User: The target is a phage transcriptional regulator of the RinA family.

Target sequence: MTKEQLKKYRGWKQNIGILEKEISNMLGETVHDFGHDYSKGFKKVVHLDGFNQELYERRLKKLSELEARIRKVESWIESIEDDRLRFVIRSRYTEDRTWRWIARKLGNVSEEYVRIVIHDRSFEKK

Starting minibinder: QESIALVKLLKSLTRRARRVAESPKLSDEQKLKQLDLIGRAMPSAIRIHAEVEAEAEAEDAAEQ

A model of the two together, with the target as the first chain:
């Protein structure tokens, strides 16, 4: 797991929310398409199948792919044996906590120690 | 592995199906068309989720 992949976690979470809304709207629009509009004195032809199945499935596939990526990150974080490192990584990347908040929660460490000694050094070891 | 998004979508589709079936505004023909659409959307969601999970598992196995 790389630092770059961890930084993408928030963007993936945001995209899941957008896709969920888009899919929900597609389903809601289909329900509304079945109405007749007699208010203008015309018999309007209602297209009974305005649902774009191909787009729906494409959005579902992307949504599922993003969820799989999210689960990989979360599973990797929970597999970290060092309790302090696991807490720092989870707090920073999945909960968007500041280095100051993390240092305060750990106690007896500076922000600089958390960022450089605990966090940065964990990515330098191979 | 449980998909939160899949469960949320299936719940939404079930609720919409109930609203369609109970609607006083829709004709019987409109109800059947809407229920047919909803009935196709559920299997698609389940199939696609399973395909993505299988692809992810195959990718993980190939990396080992």

Advisor: All structures and outcomes here are computed rather than measured, with each effect judged by comparing predicted interfaces.

User: The first trial changes the binder by Gln34Leu/Leu37Phe/Ile48Lys. Gln34 touches target Thr30 and Phe34, Leu37 meets target Phe51, and Ile48 lies against target Glu57, Leu60 and Lys61. What happens?

Advisor: The variant is predicted to bind more weakly than the start and has no reliable placement. A charge beside target Leu60 may be costly, but the replacements cannot be judged separately.

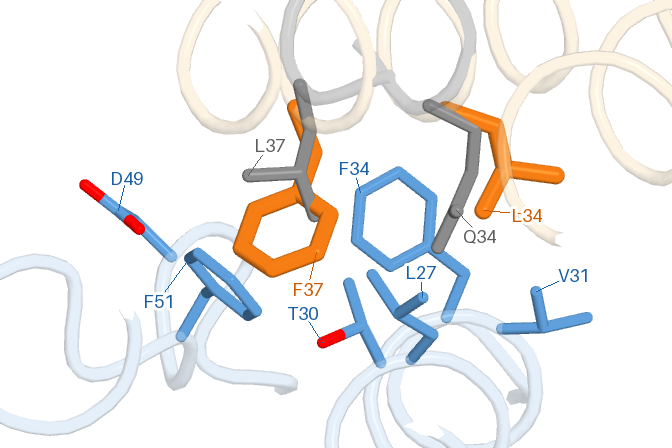
Leu37Phe and Gln34Leu overlaid on the earlier pose near target Thr30, Phe34 and Phe51, with old side chains gray, new ones orange and target residues blue. Dashes in these pictures mark polar contacts in a single prediction; some don't hold up in repeat predictions, and the text doesn't count them.

User: What about Leu37Tyr/Arg40Tyr/Val52His? Leu37 meets target Phe51, Arg40 has no steady partner, and Val52 rests against target Ser64 and Glu65.

Advisor: It underperforms the start in silico, and its position on the target is uncertain. Larger, more polar rings may fit poorly where leucine and valine sit.

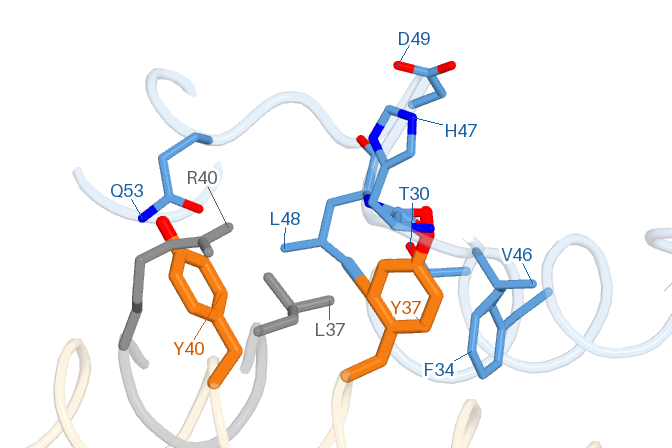
Leu37Tyr and Arg40Tyr near target Thr30, Phe34, Leu48 and Gln53.

User: Next is Lys8Arg/Pro24Asp/Ala41Pro. Lys8 forms a salt bridge with target Glu20, Pro24 is a loop residue without lasting contacts, and Ala41 touches target Tyr56 and makes a backbone hydrogen bond to it.

Advisor: Predicted binding is weaker, with no dependable arrangement. Proline lacks the amide hydrogen that a helix relies on, so Pro41 plausibly distorts the binder's second helix.

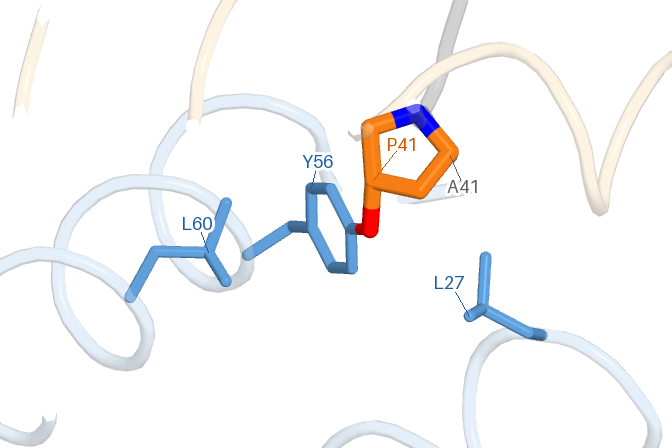
Ala41Pro near target Leu27, Tyr56 and Leu60.

User: And Glu2Asp/Lys25Glu/Ala41Tyr? Glu2 makes a backbone hydrogen bond to target Arg71, Lys25 has no regular partner, and Ala41 sits against target Tyr56.

Advisor: This underperforms the start in silico, and its contacts cannot be trusted. Tyrosine may be too large for the close approach that alanine allows.

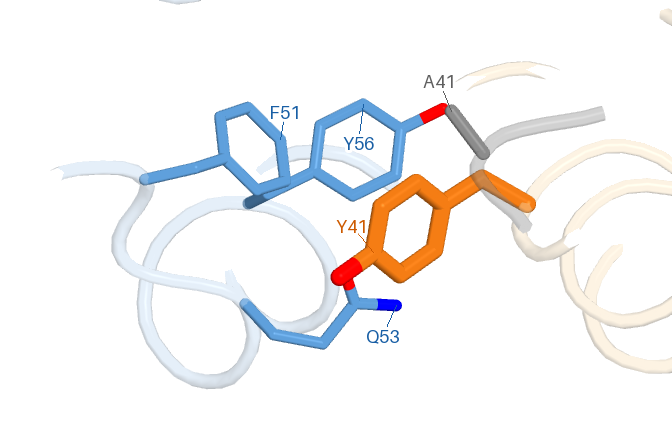
Ala41Tyr overlaid on the earlier pose near target Phe51, Gln53 and Tyr56.

User: How does Arg16Pro/Asp60Glu fare? Arg16 hydrogen-bonds to target Ser24 and touches target Leu27 and Gly28, while Asp60 pairs with target Lys72.

Advisor: It is predicted to bind more weakly, with no clear docking position. Glutamate keeps the charge, so a proline inside the first helix is the likelier culprit.

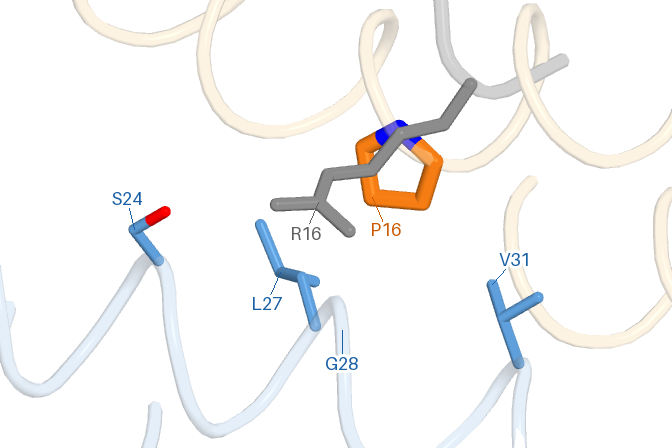
Arg16Pro overlaid on the earlier pose near target Ser24, Leu27 and Gly28.

User: What about Ile4Pro/Lys8Arg? Ile4, at the start of the first helix, grazes target Glu67 and Arg71, and Lys8 pairs with target Glu20.

Advisor: This is predicted to bind far more tightly and becomes the incumbent, carrying both replacements forward. Pro4 brushes target Glu67, Arg8 keeps the salt bridge, and binder Val52 gains contact with target Lys61. Proline often suits a helix's first turn, where its missing amide hydrogen matters little, and arginine offers a carboxylate more hydrogen bonds. Either could contribute.

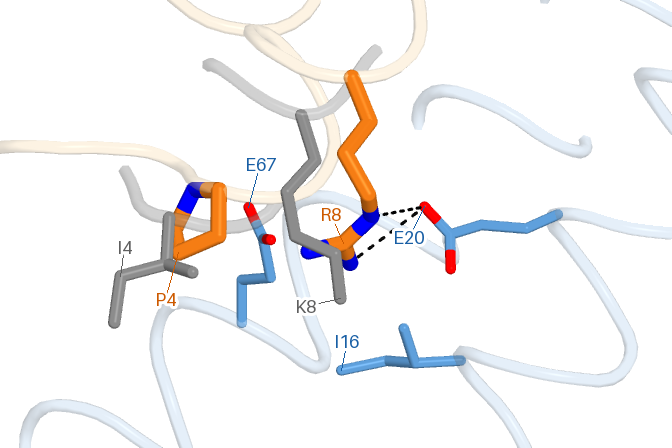
Lys8Arg and Ile4Pro near target Ile16, Glu20 and Glu67.

User: Next comes Pro4Lys/Arg40Asn/Ile48Phe. In the incumbent, Pro4 brushes target Glu67, Arg40 hydrogen-bonds to target Gln53, and Ile48 contacts target Glu57, Leu60 and Lys61.

Advisor: It underperforms heavily in silico and cannot be placed with confidence. Phenylalanine may crowd the isoleucine site, though losing the proline or the hydrogen bond could matter as much.

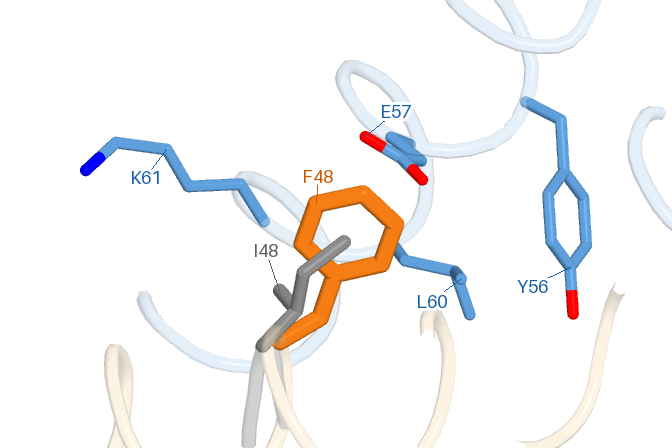
Ile48Phe overlaid on the earlier pose near target Glu57, Leu60 and Lys61.

User: And Leu13Asn/Ser44Glu? Leu13 lies against target Leu27, and Ser44 hydrogen-bonds to target Gln53 and Glu57.

Advisor: Modelled binding is much weaker, and the geometry is unresolved. Asparagine probably gives up a hydrophobic contact, while glutamate would bring a like charge toward target Glu57.

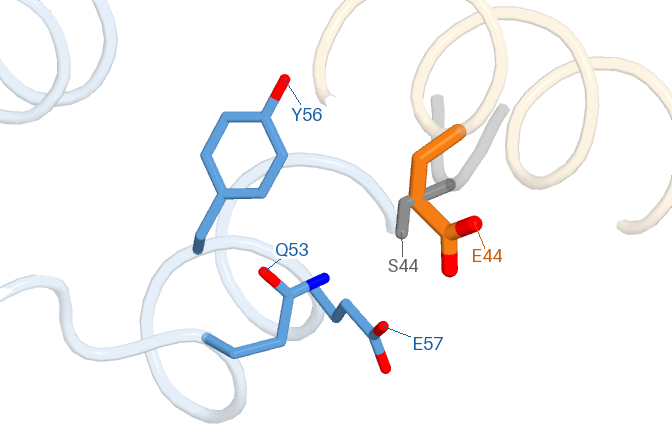
Ser44Glu near target Gln53, Tyr56 and Glu57.

User: What does Gln34Arg/Leu37Phe/Ala45Gly do? Gln34 skims target Val46 and Leu48, Leu37 contacts target Leu48 and Phe51, and Ala45 meets target Leu60.

Advisor: It is predicted to bind more weakly than the incumbent. Arg34 reaches target Val31 and Phe34, and Phe37 meets target Leu27, Thr30 and Phe51, but Gly45 hardly reaches target Leu60. Losing alanine's methyl group and helix preference may outweigh the added contacts.

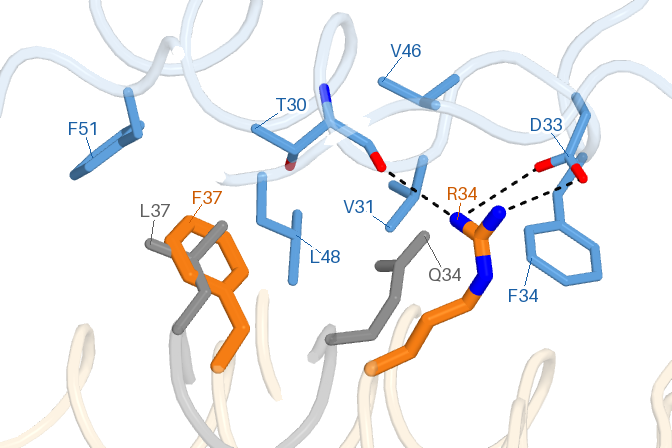
Leu37Phe and Gln34Arg near target Thr30, Val31, Phe34 and Phe51.

User: How about Gln1His/Pro4Gln? Gln1 rests against target Arg71, and Pro4 lightly touches target Glu67.

Advisor: This underperforms by a wide margin in silico. Both new residues keep those contacts, so the contacts do not explain the drop. Proline may help shape the start of the helix, although His1 could also be responsible.

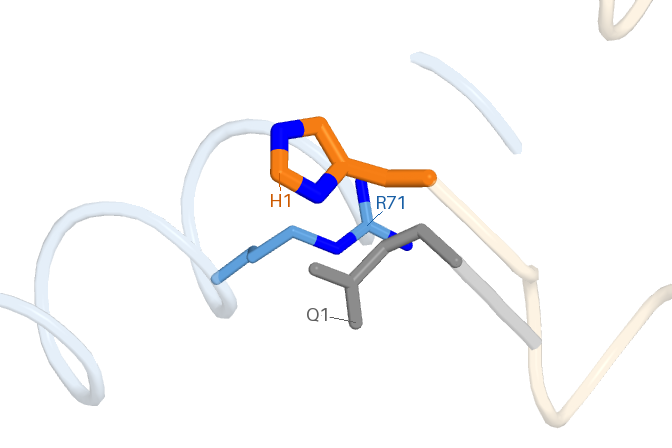
Gln1His near target Arg71.

User: The next trial is Leu37Trp/Ala41Tyr/Val52Trp. Leu37 touches target Leu48 and Phe51, Ala41 meets target Tyr56, and Val52 contacts target Lys61, Ser64 and Glu65.

Advisor: It is predicted to bind far more weakly, with no trustworthy complex. Three bulky rings along one helix face probably prevent a close fit.

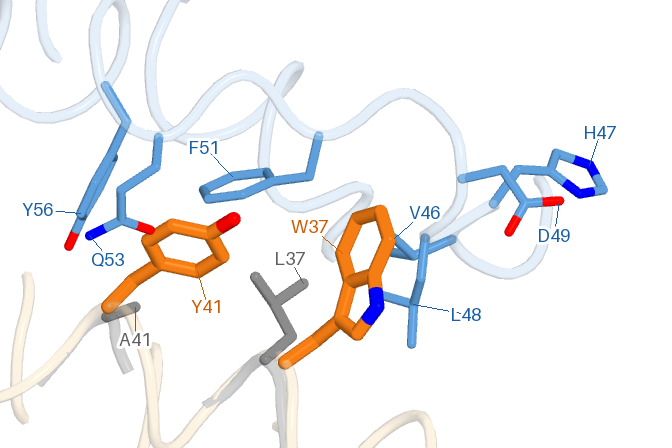
Leu37Trp and Ala41Tyr overlaid on the earlier pose near target Leu48, Phe51 and Tyr56.

User: And Pro4Tyr/Arg16Phe? Pro4 grazes target Glu67, and Arg16 hydrogen-bonds to the backbone of target Leu27.

Advisor: In silico, it greatly underperforms the incumbent. Tyr4 lies against target Glu67 and Arg71, and Phe16 against target Gly28. The arginine's hydrogen bond disappears, as does the one from binder Ser3 to target Glu67, suggesting that aromatic contact is a poor substitute here.

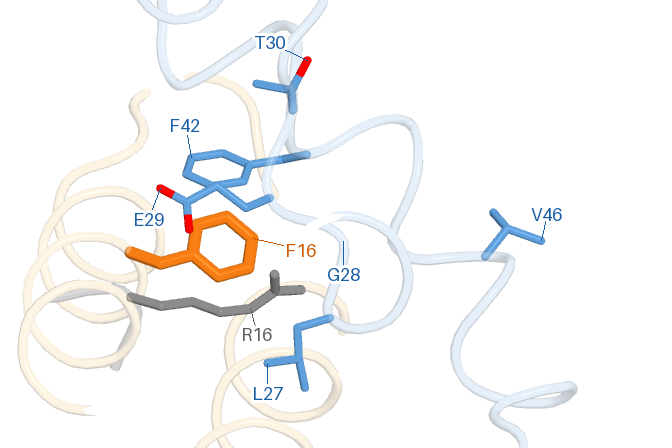
Arg16Phe near target Leu27, Gly28 and Thr30.

User: What about Ile48His/Glu53Tyr? Ile48 sits among target Glu57, Leu60 and Lys61, and Glu53 forms a salt bridge with target Arg71.

Advisor: Binding is expected to be much weaker. His48 hydrogen-bonds to target Glu57 and touches target Leu60, while Tyr53 meets target Arg71 without a salt bridge. Binder Ser3 and Ser44 lose hydrogen bonds to target Glu67 and Gln53, respectively. The lost charge pair and altered packing may both count.

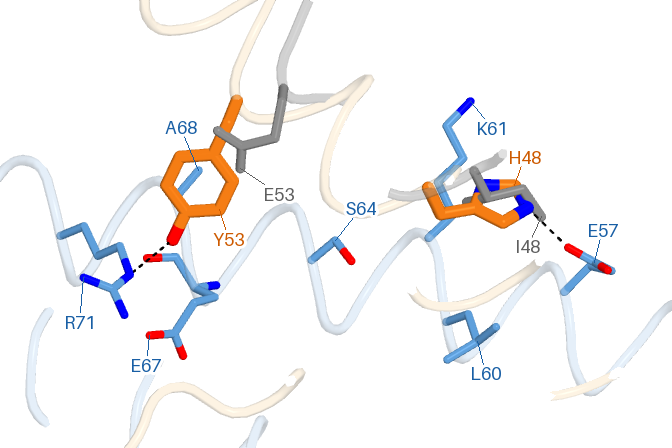
Ile48His and Glu53Tyr near target Glu57, Leu60, Lys61 and Arg71.

User: Next is Val7Thr/Pro24Gly/Pro43Tyr, in the first helix, the loop and the second helix. None of the old residues contacts the target consistently.

Advisor: It outperforms the incumbent in silico and takes its place, so all three replacements are kept. The new residues make no lasting contacts either, and binder Lys33 loses touch with target Leu48, so the contacts offer no explanation. Removing a proline from inside the second helix may steady it, but that effect is not isolated.

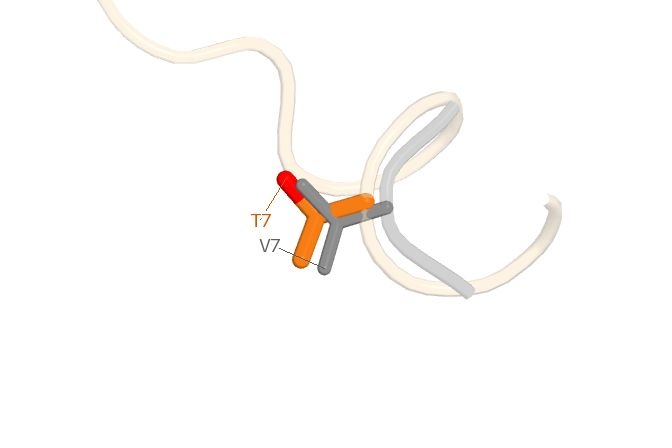
Val7Thr, with no target residue close enough to draw.

User: How does Arg19Phe/Leu26Tyr/Asp60Trp do? Arg19 and Leu26 lack steady partners, and Asp60 pairs with target Lys72.

Advisor: Predicted binding is essentially unchanged, and the incumbent stays. Phe19 meets target Phe42 and Tyr26 meets target Val45, while Trp60 only skims target Lys72. New hydrophobic contacts may offset the lost salt bridge, or that bridge may contribute little.

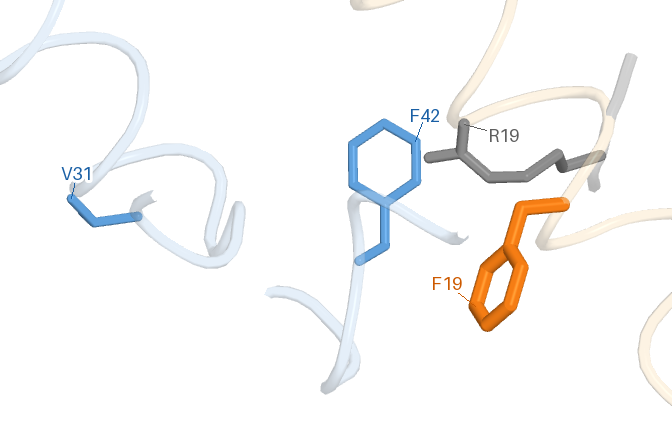
Arg19Phe near target Val31 and Phe42.

User: And Gln1Ser/Ala5Lys? Gln1 grazes target Arg71, while Ala5 touches target Leu63 and makes a backbone hydrogen bond to target Glu67.

Advisor: The variant underperforms in silico. Ser1 keeps the faint contact, and Lys5 reaches target Ile16 and Glu67 and forms a salt bridge with target Glu20. That apparently fails to repay the loss of alanine's close fit and backbone bond.

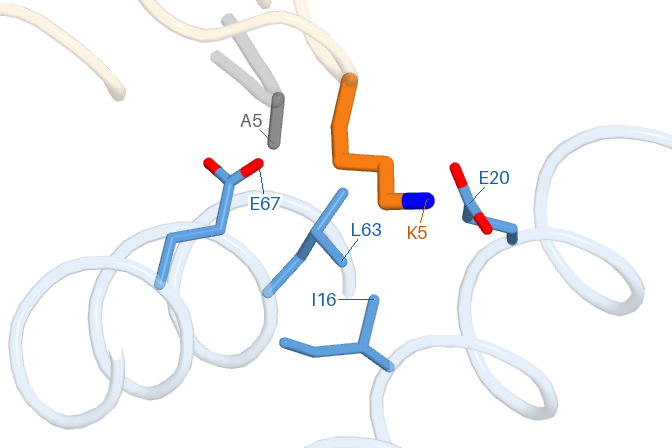
Ala5Lys near target Ile16, Glu20, Leu63 and Glu67.

User: What about Leu9Ser/Lys33Thr/Leu37Gly? Leu9 lightly touches target Ile23, Leu27, Tyr56 and Leu60, Lys33 has no steady partner, and Leu37 contacts target Thr30, Leu48 and Phe51.

Advisor: It is predicted to bind far more weakly. Ser9 only brushes target Ile23, and neither Thr33 nor Gly37 holds a contact. Removing both leucines probably strips away hydrophobic packing and may loosen the binder's fold.

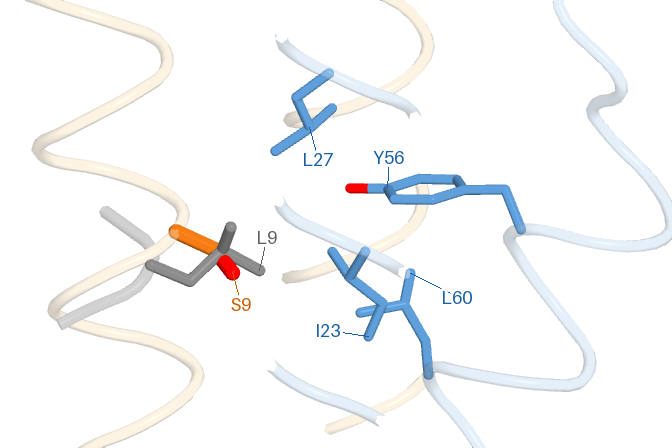
Leu9Ser near target Ile23, Leu27, Tyr56 and Leu60.

User: Which design is best overall, and what does this target want from a binder?

Advisor: The best carries Ile4Pro/Val7Thr/Lys8Arg/Pro24Gly/Pro43Tyr and is predicted to bind far more tightly than the start, with a confidently modelled interface.

Final sequence: QESPALTRLLKSLTRRARRVAESGKLSDEQKLKQLDLIGRAMYSAIRIHAEVEAEAEAEDAAEQ

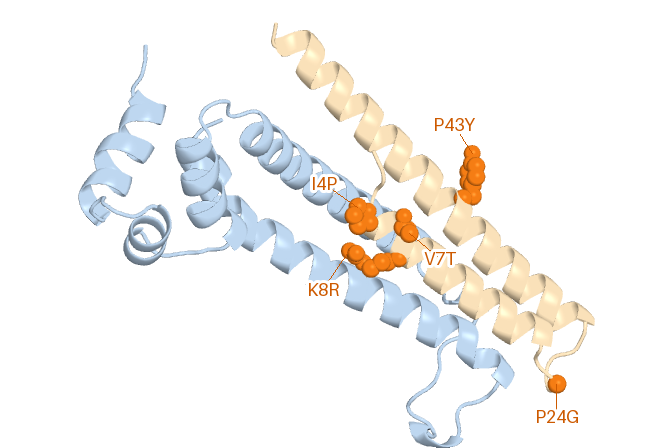
The final complex, with the target pale blue, the binder pale orange and side chains that differ from the start as orange spheres.

The predictions favor aliphatic side chains at the center of the interface: binder Leu13 against target Leu27, Leu37 against target Leu48 and Phe51, Ile48 against target Leu60, and Val52 beside target Ser64. They favor small residues where the chains come close, with binder Ala5, Ala41 and Ala45 facing target Leu63, Tyr56 and Leu60, respectively.

Around these, the favored design hydrogen-bonds through Ser3 to target Glu67, Arg16 to target Ser24 and Leu27, and Ser44 to target Gln53 and Glu57. Binder Arg8, Arg47, Glu53 and Glu55 pair with target Glu20, Glu57, Arg71 and Lys61, in that order, while binder Asp60 seems more negotiable.

The predictions also favor proline at the start of the first helix. They disfavor proline deeper within either helix, glycine at contact sites, aromatic rings at binder positions 37, 41, 48 and 52, and an acid facing target Glu57. Because every trial combines replacements, each of these preferences remains an inference.